# Mutating a minibinder against a CoiA-like competence protein

The starting design was an 89-residue minibinder that lay against its target, a competence protein CoiA-like protein, through two strands, nearby loops and its first helix.

Target sequence: MAVAERERFYECEVKRRRVRATGGYEPFWKVKTIAEALEDNDTEFRCKSCGGAVKLFKRRSEDGPATHIEHKLKSDSEYCAEGLYFLKATDGRQPRPSSSPVH

Starting binder: GEEEDILIEFIVILNGKEHGFGMFSDVVDEEPFEIFALYFFKEIFKNVKDKKLRKKYKKKFIKLVKKKLKKIKKLGLKPDEPIILNFDN

The two are predicted to dock like this:
């Protein structure tokens, strides 16, 4: 449980395409670690918990901050279970999906 | 408004290396501003071990971030490039 929670803090969804059973292509969202998404050169991201837009901050030095994500919208940071503002809040607020999800 | 509270990106240049982080300009006038700024300071400056230099950098970092965010909030700016904070002078 604790290990799974640590791993999920550094995951996101990336948009990929797959072949439909009936032919043609369809988009879908795939969960990856942030490191995998960067290695694969994925360009379309959202938070796996709330669906909101995120910015990926890549580690720039061996001793620098770990690669991480931050929500682009303050309301998502305030009310997503993985949001920085949510994690610092002390008022007992309930997490919710983004009101402006990435599709 | 909610749709206009976008993440403001910063890049700290320290010892020739770049360290990115983001903060919202609305937080600058709220009590938790220093909590969030210190969170990023701790992560970015963790290898500055000299206590006197670390205290100097902490004061400079908080002052610069606050100054930039206050200007962005006051003028309603929406920067599309990261704000550079250079500590290597």
């Amino acid at each position: 449980m604790a290990v799974a929670e640590r791993e999920r803090f550094y995951e996101c969804e990336v948009k990929r395409r797959r072949v439909r059973a009936t032919g043609g292509y369809e988009p879908f969202w795939k969960v990856k670690t942030i490191a995998e998404a960067l290695e694969d050169n994925d360009t379309e991201f959202r938070c796996k918990s709330c669906g909101g837009a995120v910015k990926l901050f890549k580690r720039r030095s061996e001793d620098g901050p770990a690669t991480h994500i931050e929500h682009k919208l303050k309301s998502d940071s305030e009310y997503c279970a993985e949001g920085l503002y949510f994690l610092k809040a002390t008022d007992g607020r309930q997490p919710r999906p983004s009101s402006s999800p990435v599709h | 408004g909610e749709e206009e509270d976008i993440l403001i990106e910063f890049i700290v240049i320290l010892n020739g290396k770049e360290h990115g982080f983001g903060m919202f300009s609305d937080v600058v006038d709220e009590e938790p501003f220093e909590i969030f700024a210190l969170y990023f300071f701790k992560e970015i400056f963790k290898n500055v071990k000299d206590k006197k230099l670390r205290k100097k950098y902490k004061k400079k970092f908080i002052k610069l971030v606050k100054k930039k965010l206050k200007k962005i909030k006051k003028l309603g700016l929406k920067p599309d490039e990261p704000i550079i904070l250079n500590f290597d002078n």

Binder Leu7 and Gly22 formed backbone hydrogen bonds with target Lys72 and Glu70, respectively, while binder Phe24 rested among target Lys72, Leu73, Lys74, Ser77 and Tyr85. From the helix, binder Phe36 and Phe40 met target Leu84. Binder Glu9, Glu18 and Glu30 made salt bridges with target Lys55, Arg60 and Lys74, in that order.

All structures and binding outcomes described here were computed, and none was measured. Each candidate was made from the best design so far and compared with it.

## 1. Lys17Ala + Glu30Gln

The Lys17Ala + Glu30Gln variant was predicted to bind the target about as well as the starting design. Ala17 scarcely reached target Ser61, against which the lysine had rested, and neutral Gln30 lost the salt bridge to target Lys74. Neither contact appeared essential, and the starting design was retained.

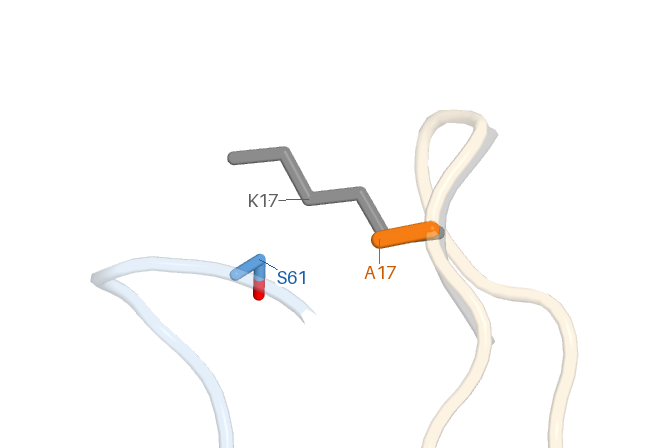
Lys17Ala beside target Ser61, with the old side chain gray, the new one orange and target residues blue. Here and below, any dashes link polar atoms that lie close in one sampled model; the text follows the consensus of the predictions, so the two can differ.

## 2. Ile6Asp

Here Ile6Asp raised predicted binding and was carried forward. The isoleucine, in a binder loop, had only grazed target Lys72 and Leu73. Asp6 paired backbones with target Lys72, lay against Leu73 and hydrogen-bonded to the backbone of Lys74, whose bond to binder Asp5 disappeared. A short hydrogen-bond acceptor seemed to suit this exposed stretch of target backbone.

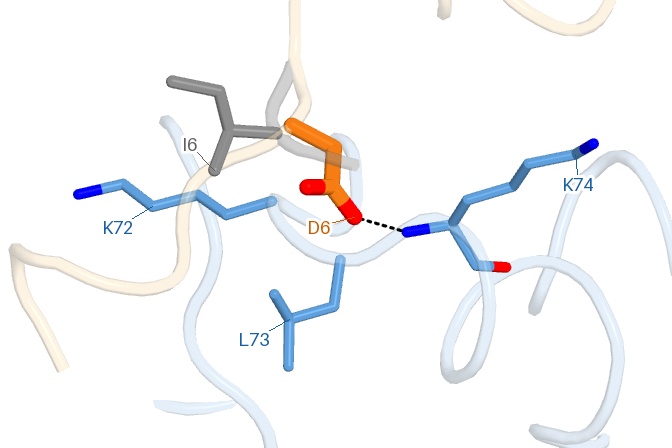
Ile6Asp with target Lys72, Leu73 and Lys74.

## 3. Glu18Tyr + Phe21Trp + Phe36Asn

The Glu18Tyr + Phe21Trp + Phe36Asn form was predicted to grip the target far less tightly and was discarded. No reliable binding arrangement emerged. The mutations removed the charge that paired with target Arg60, enlarged a strand residue near target Phe57, and replaced a ring facing target Leu84 and Tyr85 with a polar group. Any of these could have contributed.

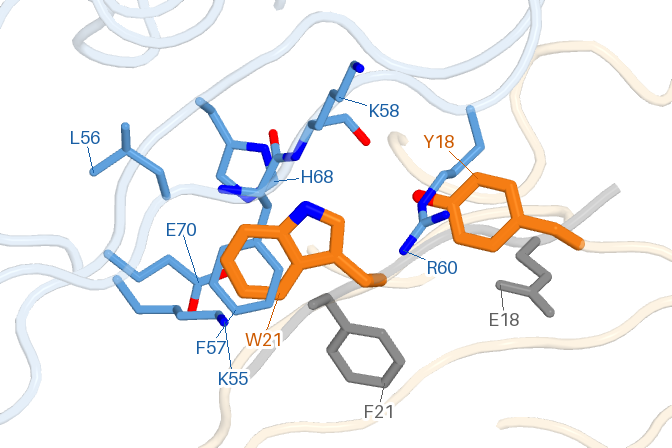
Phe21Trp and Glu18Tyr overlaid on the earlier pose, near target Phe57, Arg60 and Glu70.

## 4. Asp5Trp + Phe24Tyr + Phe40Asn

The affinity of Asp5Trp + Phe24Tyr + Phe40Asn was estimated to be lower than that of the best design so far, which stood. Tyr24 added a hydrogen bond to the backbone of target His71. However, Trp5 only brushed target Lys72, and Asn40 gave up the phenylalanine's contact with target Glu70 and Leu84. These losses may have outweighed the new bond.

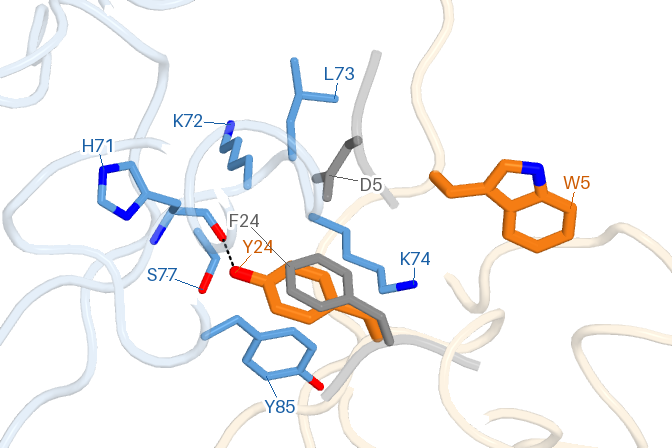
Phe24Tyr and Asp5Trp with target His71 to Lys74, Ser77 and Tyr85.

## 5. Met23Arg + Phe40Ile + Glu43Leu

With Met23Arg + Phe40Ile + Glu43Leu, the binder's engagement with the target was expected to be severely impaired, and the candidate was dropped. Previously, Met23 had grazed target Glu70, Phe40 had met target Glu70 and Leu84, and Glu43 had rested on target Pro65. The variant could not be placed with confidence, so the cause remained unresolved.

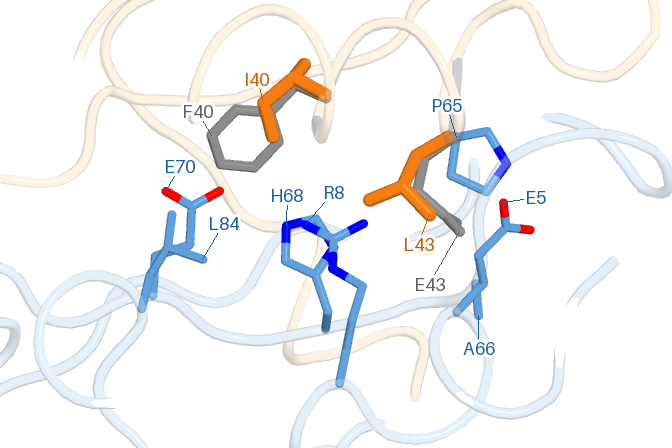
Phe40Ile and Glu43Leu overlaid on the earlier pose, near target Pro65, Glu70 and Leu84.

## 6. Glu9Asp + Lys17Arg + Phe24Ile

The Glu9Asp + Lys17Arg + Phe24Ile variant was predicted to bind much worse and was set aside. It had no dependable pose. Although the strand mutations conserved charge, Asp9 had less reach toward target Lys55, and Ile24 lacked the flat ring that had fitted between target Leu73 and Tyr85. Their effects could not be separated.

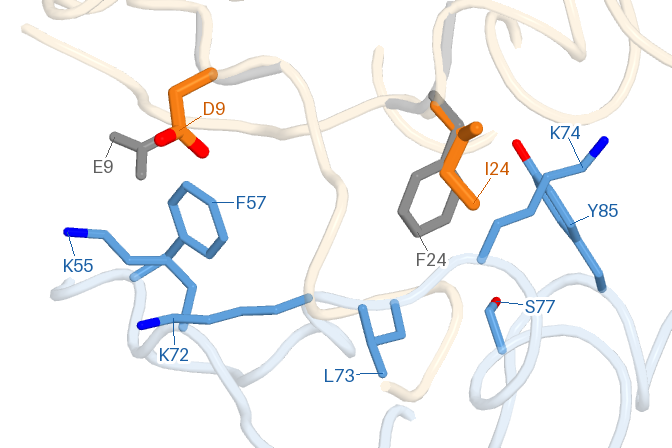
Phe24Ile and Glu9Asp overlaid on the earlier pose, near target Lys55, Leu73 and Tyr85.

## 7. Asp5Lys + Glu9Asp

Here Asp5Lys + Glu9Asp sharply lowered predicted binding and was not kept. Asp9 preserved the salt bridge to target Lys55, but Lys5 lost contact with target Lys72, and binder Asp6 lost its backbone pairing with that residue. A positive charge beside the target's lysines may have displaced the loop.

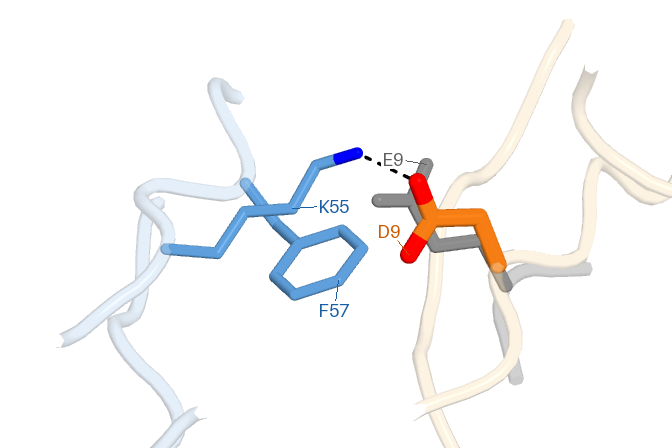
Glu9Asp with target Lys55 and Phe57.

## 8. Phe24Tyr

The Phe24Tyr form was predicted to grip the target about as tightly and was not adopted. The tyrosine still lay against target Leu73, Lys74, Ser77 and Tyr85 and hydrogen-bonded to the His71 backbone, but both it and binder Leu7 lost their packing against target Lys72. Its neutrality here suggested that the other mutations had caused candidate 4's decline.

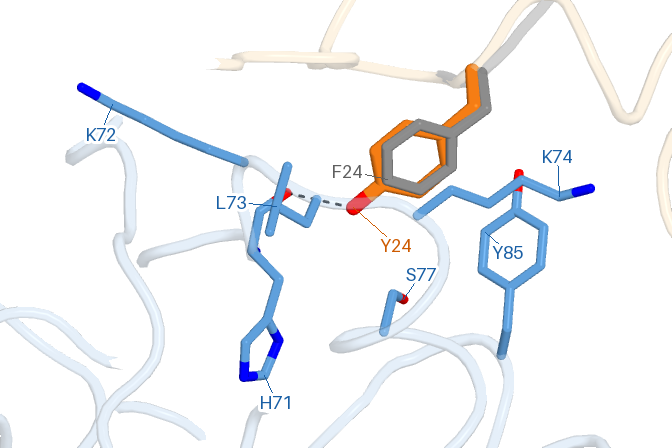
Phe24Tyr with target His71 to Lys74, Ser77 and Tyr85.

## 9. Pro32Lys

The affinity of Pro32Lys was estimated to be close to that of the best design so far, which remained in place. In the first helix, the proline had made no persistent target contact, whereas the lysine hydrogen-bonded to target Thr90 and the Lys88 backbone. Such peripheral bonds may offer little over bonds to water.

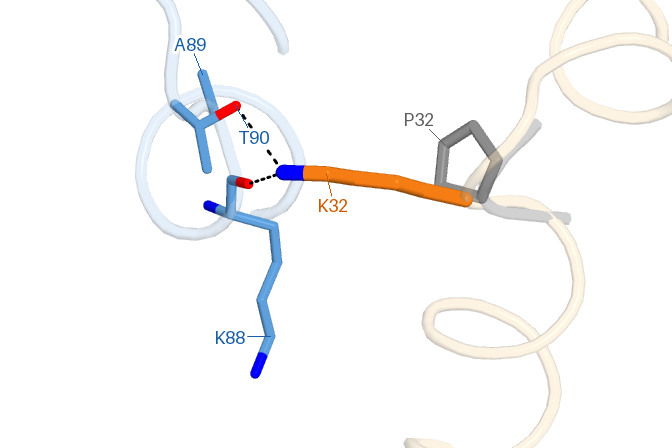
Pro32Lys with target Lys88, Ala89 and Thr90.

## 10. Lys17Val + Phe24Tyr + Phe36Val

With Lys17Val + Phe24Tyr + Phe36Val, engagement was expected to be enhanced, and all three mutations were carried forward. Val17 touched target Arg60 as well as Ser61, and Tyr24 again bonded to the target His71 backbone. Val36 released target Lys88 but kept Leu84 and Tyr85, which binder Pro32 now also reached at its ring. Since Phe24Tyr alone had been neutral, the gain probably required one or both valines.

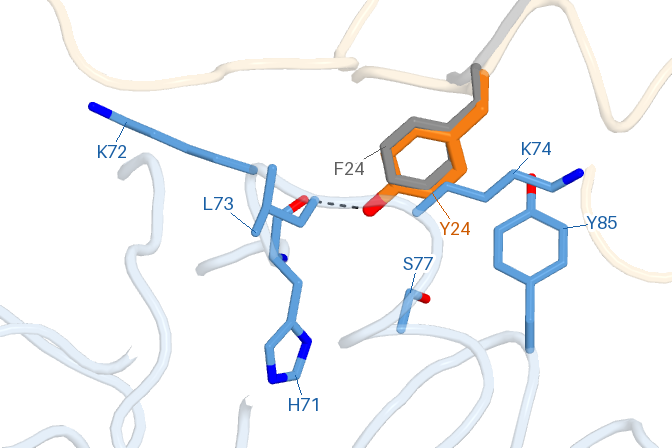
Phe24Tyr among target His71 to Lys74, Ser77 and Tyr85.

## 11. Met23Phe + Tyr24Trp + Phe40Lys

The Met23Phe + Tyr24Trp + Phe40Lys variant was predicted to bind worse and was discarded. Phe23 remained marginal, and Lys40 traded contact with target Leu84 for a salt bridge to target Glu70. Trp24 bonded to the backbone of target Lys72 instead of His71, while binder Asp6 lost its hold on target Lys72 and Leu73. The larger ring may have crowded that loop.

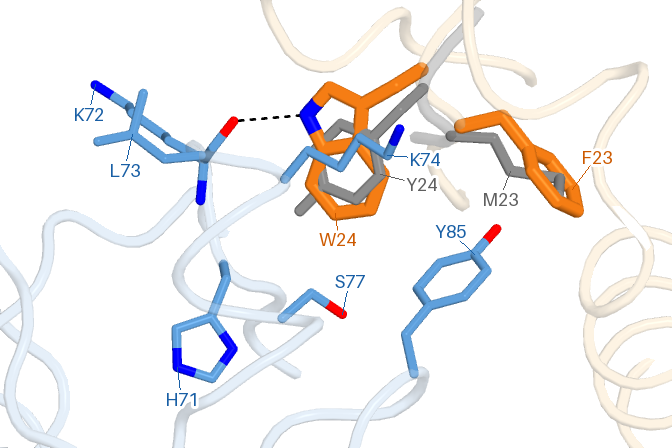
Tyr24Trp and Met23Phe with target His71 to Lys74, Ser77 and Tyr85.

## 12. Glu4Arg + Asp6Lys + Val36Ala

Here Glu4Arg + Asp6Lys + Val36Ala lowered predicted binding, leaving the best design so far unchanged. Arg4 made no lasting contact, and Lys6 forfeited the aspartate's hydrogen bonds to target Lys72 and Lys74, perhaps partly through charge repulsion. Ala36 still touched target Tyr85 but no longer reached Leu84.

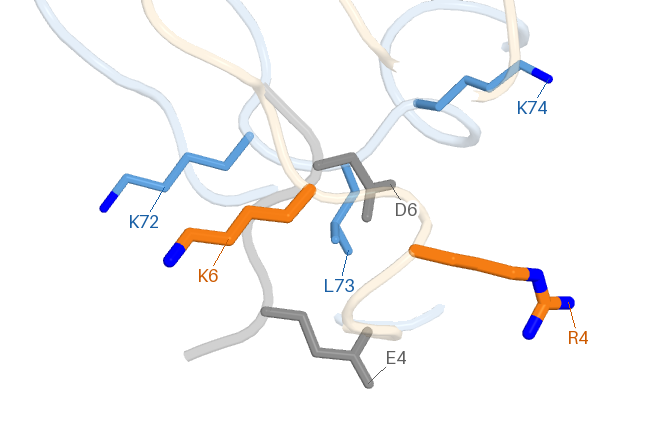
Asp6Lys and Glu4Arg with target Lys72, Leu73 and Lys74.

## 13. Phe21Trp + Tyr24Leu

The Phe21Trp + Tyr24Leu form was predicted to grip far less tightly and was dropped. Its position on the target was uncertain. Leu24 lacked both the ring and the hydroxyl of the tyrosine that had met target Tyr85 and His71. However, Phe21Trp, near target Phe57 and Glu70, had also appeared in candidate 3, so either mutation could have been responsible.

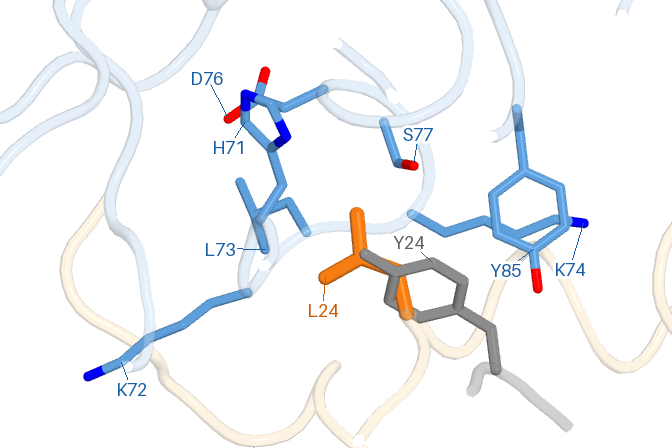
Tyr24Leu overlaid on the earlier pose, near target His71, Leu73 and Tyr85.

## 14. Asp6Glu + Tyr24Phe + Val27Tyr

The affinity of Asp6Glu + Tyr24Phe + Val27Tyr was estimated to be lower than that of the best design so far, which was retained. Tyr27 gained a hydrogen bond to target Glu78, but Phe24 lost the bond to target His71, and binder Glu30 lost its salt bridge to target Lys74. Glu6 shed the aspartate's hydrogen bonds despite carrying the same charge, suggesting that length mattered there.

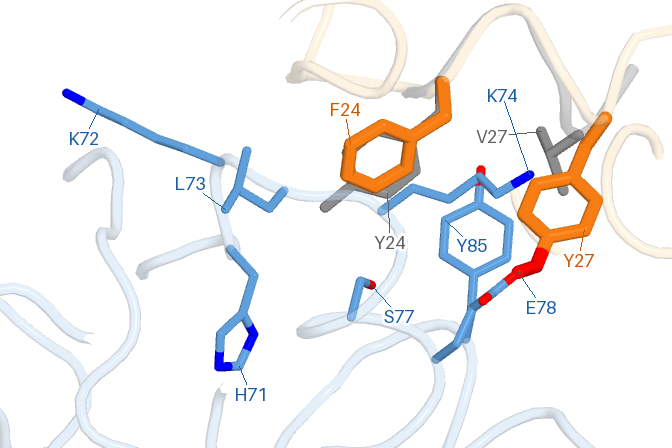
Tyr24Phe and Val27Tyr with target His71, Lys74, Glu78 and Tyr85.

## 15. Phe40His + Ile44Ala

With Phe40His + Ile44Ala, engagement was expected to be enhanced, and both mutations were carried forward. These helix positions actually loosened their contacts: His40 only skimmed target Glu70 and Leu84, and Ala44 hardly reached target Pro65. Elsewhere, binder Ile11 and Glu18 settled against target Arg60, and Glu18 gained a backbone hydrogen bond to target Ser61. A less bulky helix may have let the strands seat better, although the local contacts did not explain the gain.

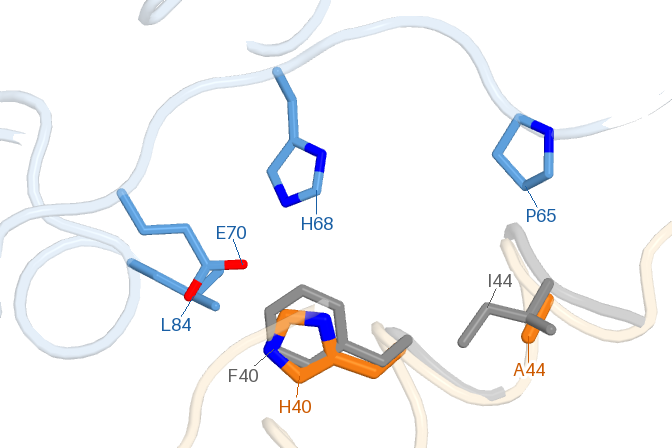
Phe40His and Ile44Ala with target Pro65, His68, Glu70 and Leu84.

## 16. Asp5Thr + Asp6Leu + Leu7Lys

The Asp5Thr + Asp6Leu + Leu7Lys variant was predicted to bind much worse and was set aside. Leu6 lost the aspartate's hydrogen bonds, and backbone pairing with target Lys74 and Lys72 passed to Thr5 and Lys7. Lys7 gained a salt bridge to target Glu70 but gave up the leucine's packing on target Lys55 and His71. The loop's shift from acidic to basic probably suited this lysine-rich surface poorly.

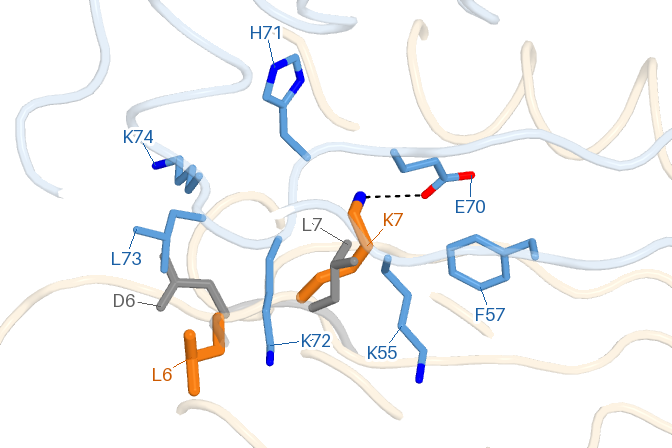
Leu7Lys and Asp6Leu with target Lys55, Phe57 and Glu70 to Lys74.

## 17. Glu18Gly + Tyr24Asn

Here Glu18Gly + Tyr24Asn greatly lowered predicted binding and was not kept. No trustworthy complex was obtained. Glycine removed the side chain that had paired with target Arg60, and asparagine removed the ring beside target Leu73 and Tyr85, plausibly weakening two separate anchors at once.

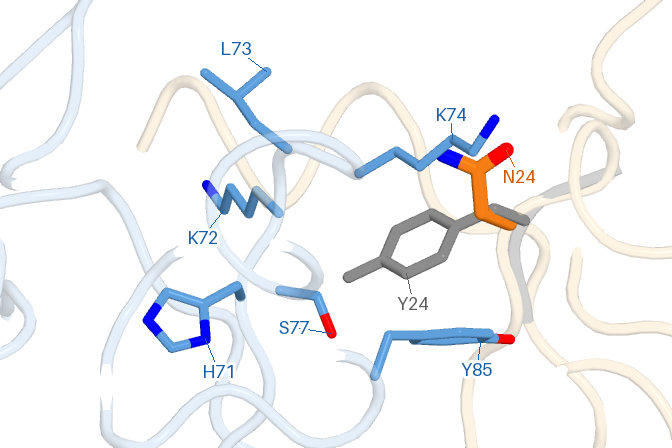
Tyr24Asn overlaid on the earlier pose, near target His71, Leu73 and Tyr85.

## 18. Asp26Arg + His40Ser + Ala44Glu

The Asp26Arg + His40Ser + Ala44Glu form was predicted to grip far less tightly and was discarded. Arg26 left target Lys74, Ser40 had no stable contact, and Glu44, like the alanine, only grazed target Pro65. Binder Asp6 also lost its hydrogen bonds to target Lys72 and Lys74, possibly because the added positive charge disturbed that region.

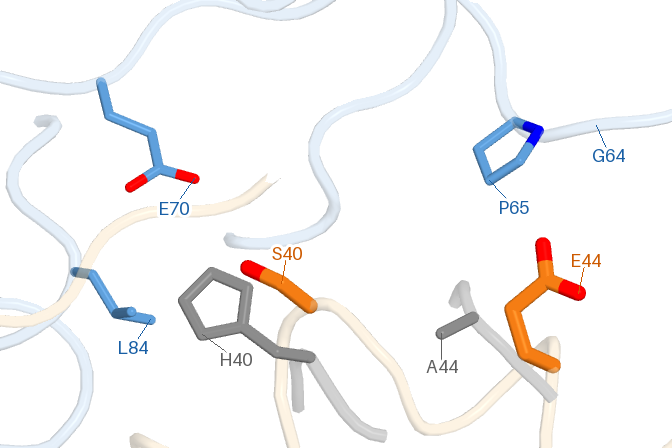
Ala44Glu and His40Ser with target Gly64, Pro65, Glu70 and Leu84.

## The final design and the target's preferences

The best design overall was candidate 15, carrying Ile6Asp + Lys17Val + Phe24Tyr + Phe36Val + Phe40His + Ile44Ala. Its interface was modelled with confidence, and it was predicted to bind far better than the starting design.

Final binder: GEEEDDLIEFIVILNGVEHGFGMYSDVVDEEPFEIVALYHFKEAFKNVKDKKLRKKYKKKFIKLVKKKLKKIKKLGLKPDEPIILNFDN

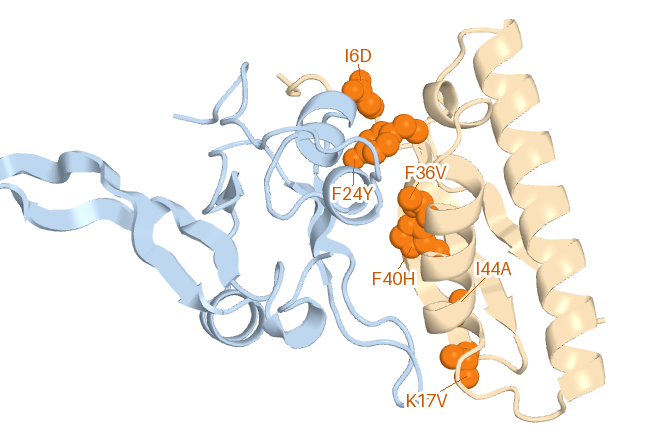
The final complex, with the target pale blue, the binder pale orange and the mutated side chains as orange spheres.

The predictions favored a binder anchored on the target segment from Glu70 to Lys74. Aspartate at binder position 6 was the only mutation shown to help on its own, and losing its backbone pairing with target Lys72 repeatedly accompanied poorer outcomes. Beside it, binder Leu7 covered target Phe57, while tyrosine or phenylalanine at binder position 24 fitted between target Leu73 and Tyr85.

Binder Glu9 and Glu18 complemented target Lys55 and Arg60. On the helix, the favored combination placed a compact hydrophobic valine at position 36 against target Leu84 and Tyr85, with histidine at 40 and alanine at 44.

The predictions disfavored positive charges at binder positions 4 to 7 and 26, non-aromatic residues or tryptophan at 24, tryptophan at 21, and loss of the acid at 18, although each was tested only alongside other mutations. Extra hydrogen bonds or salt bridges were not enough in themselves, particularly when the anchoring loop lost its hold.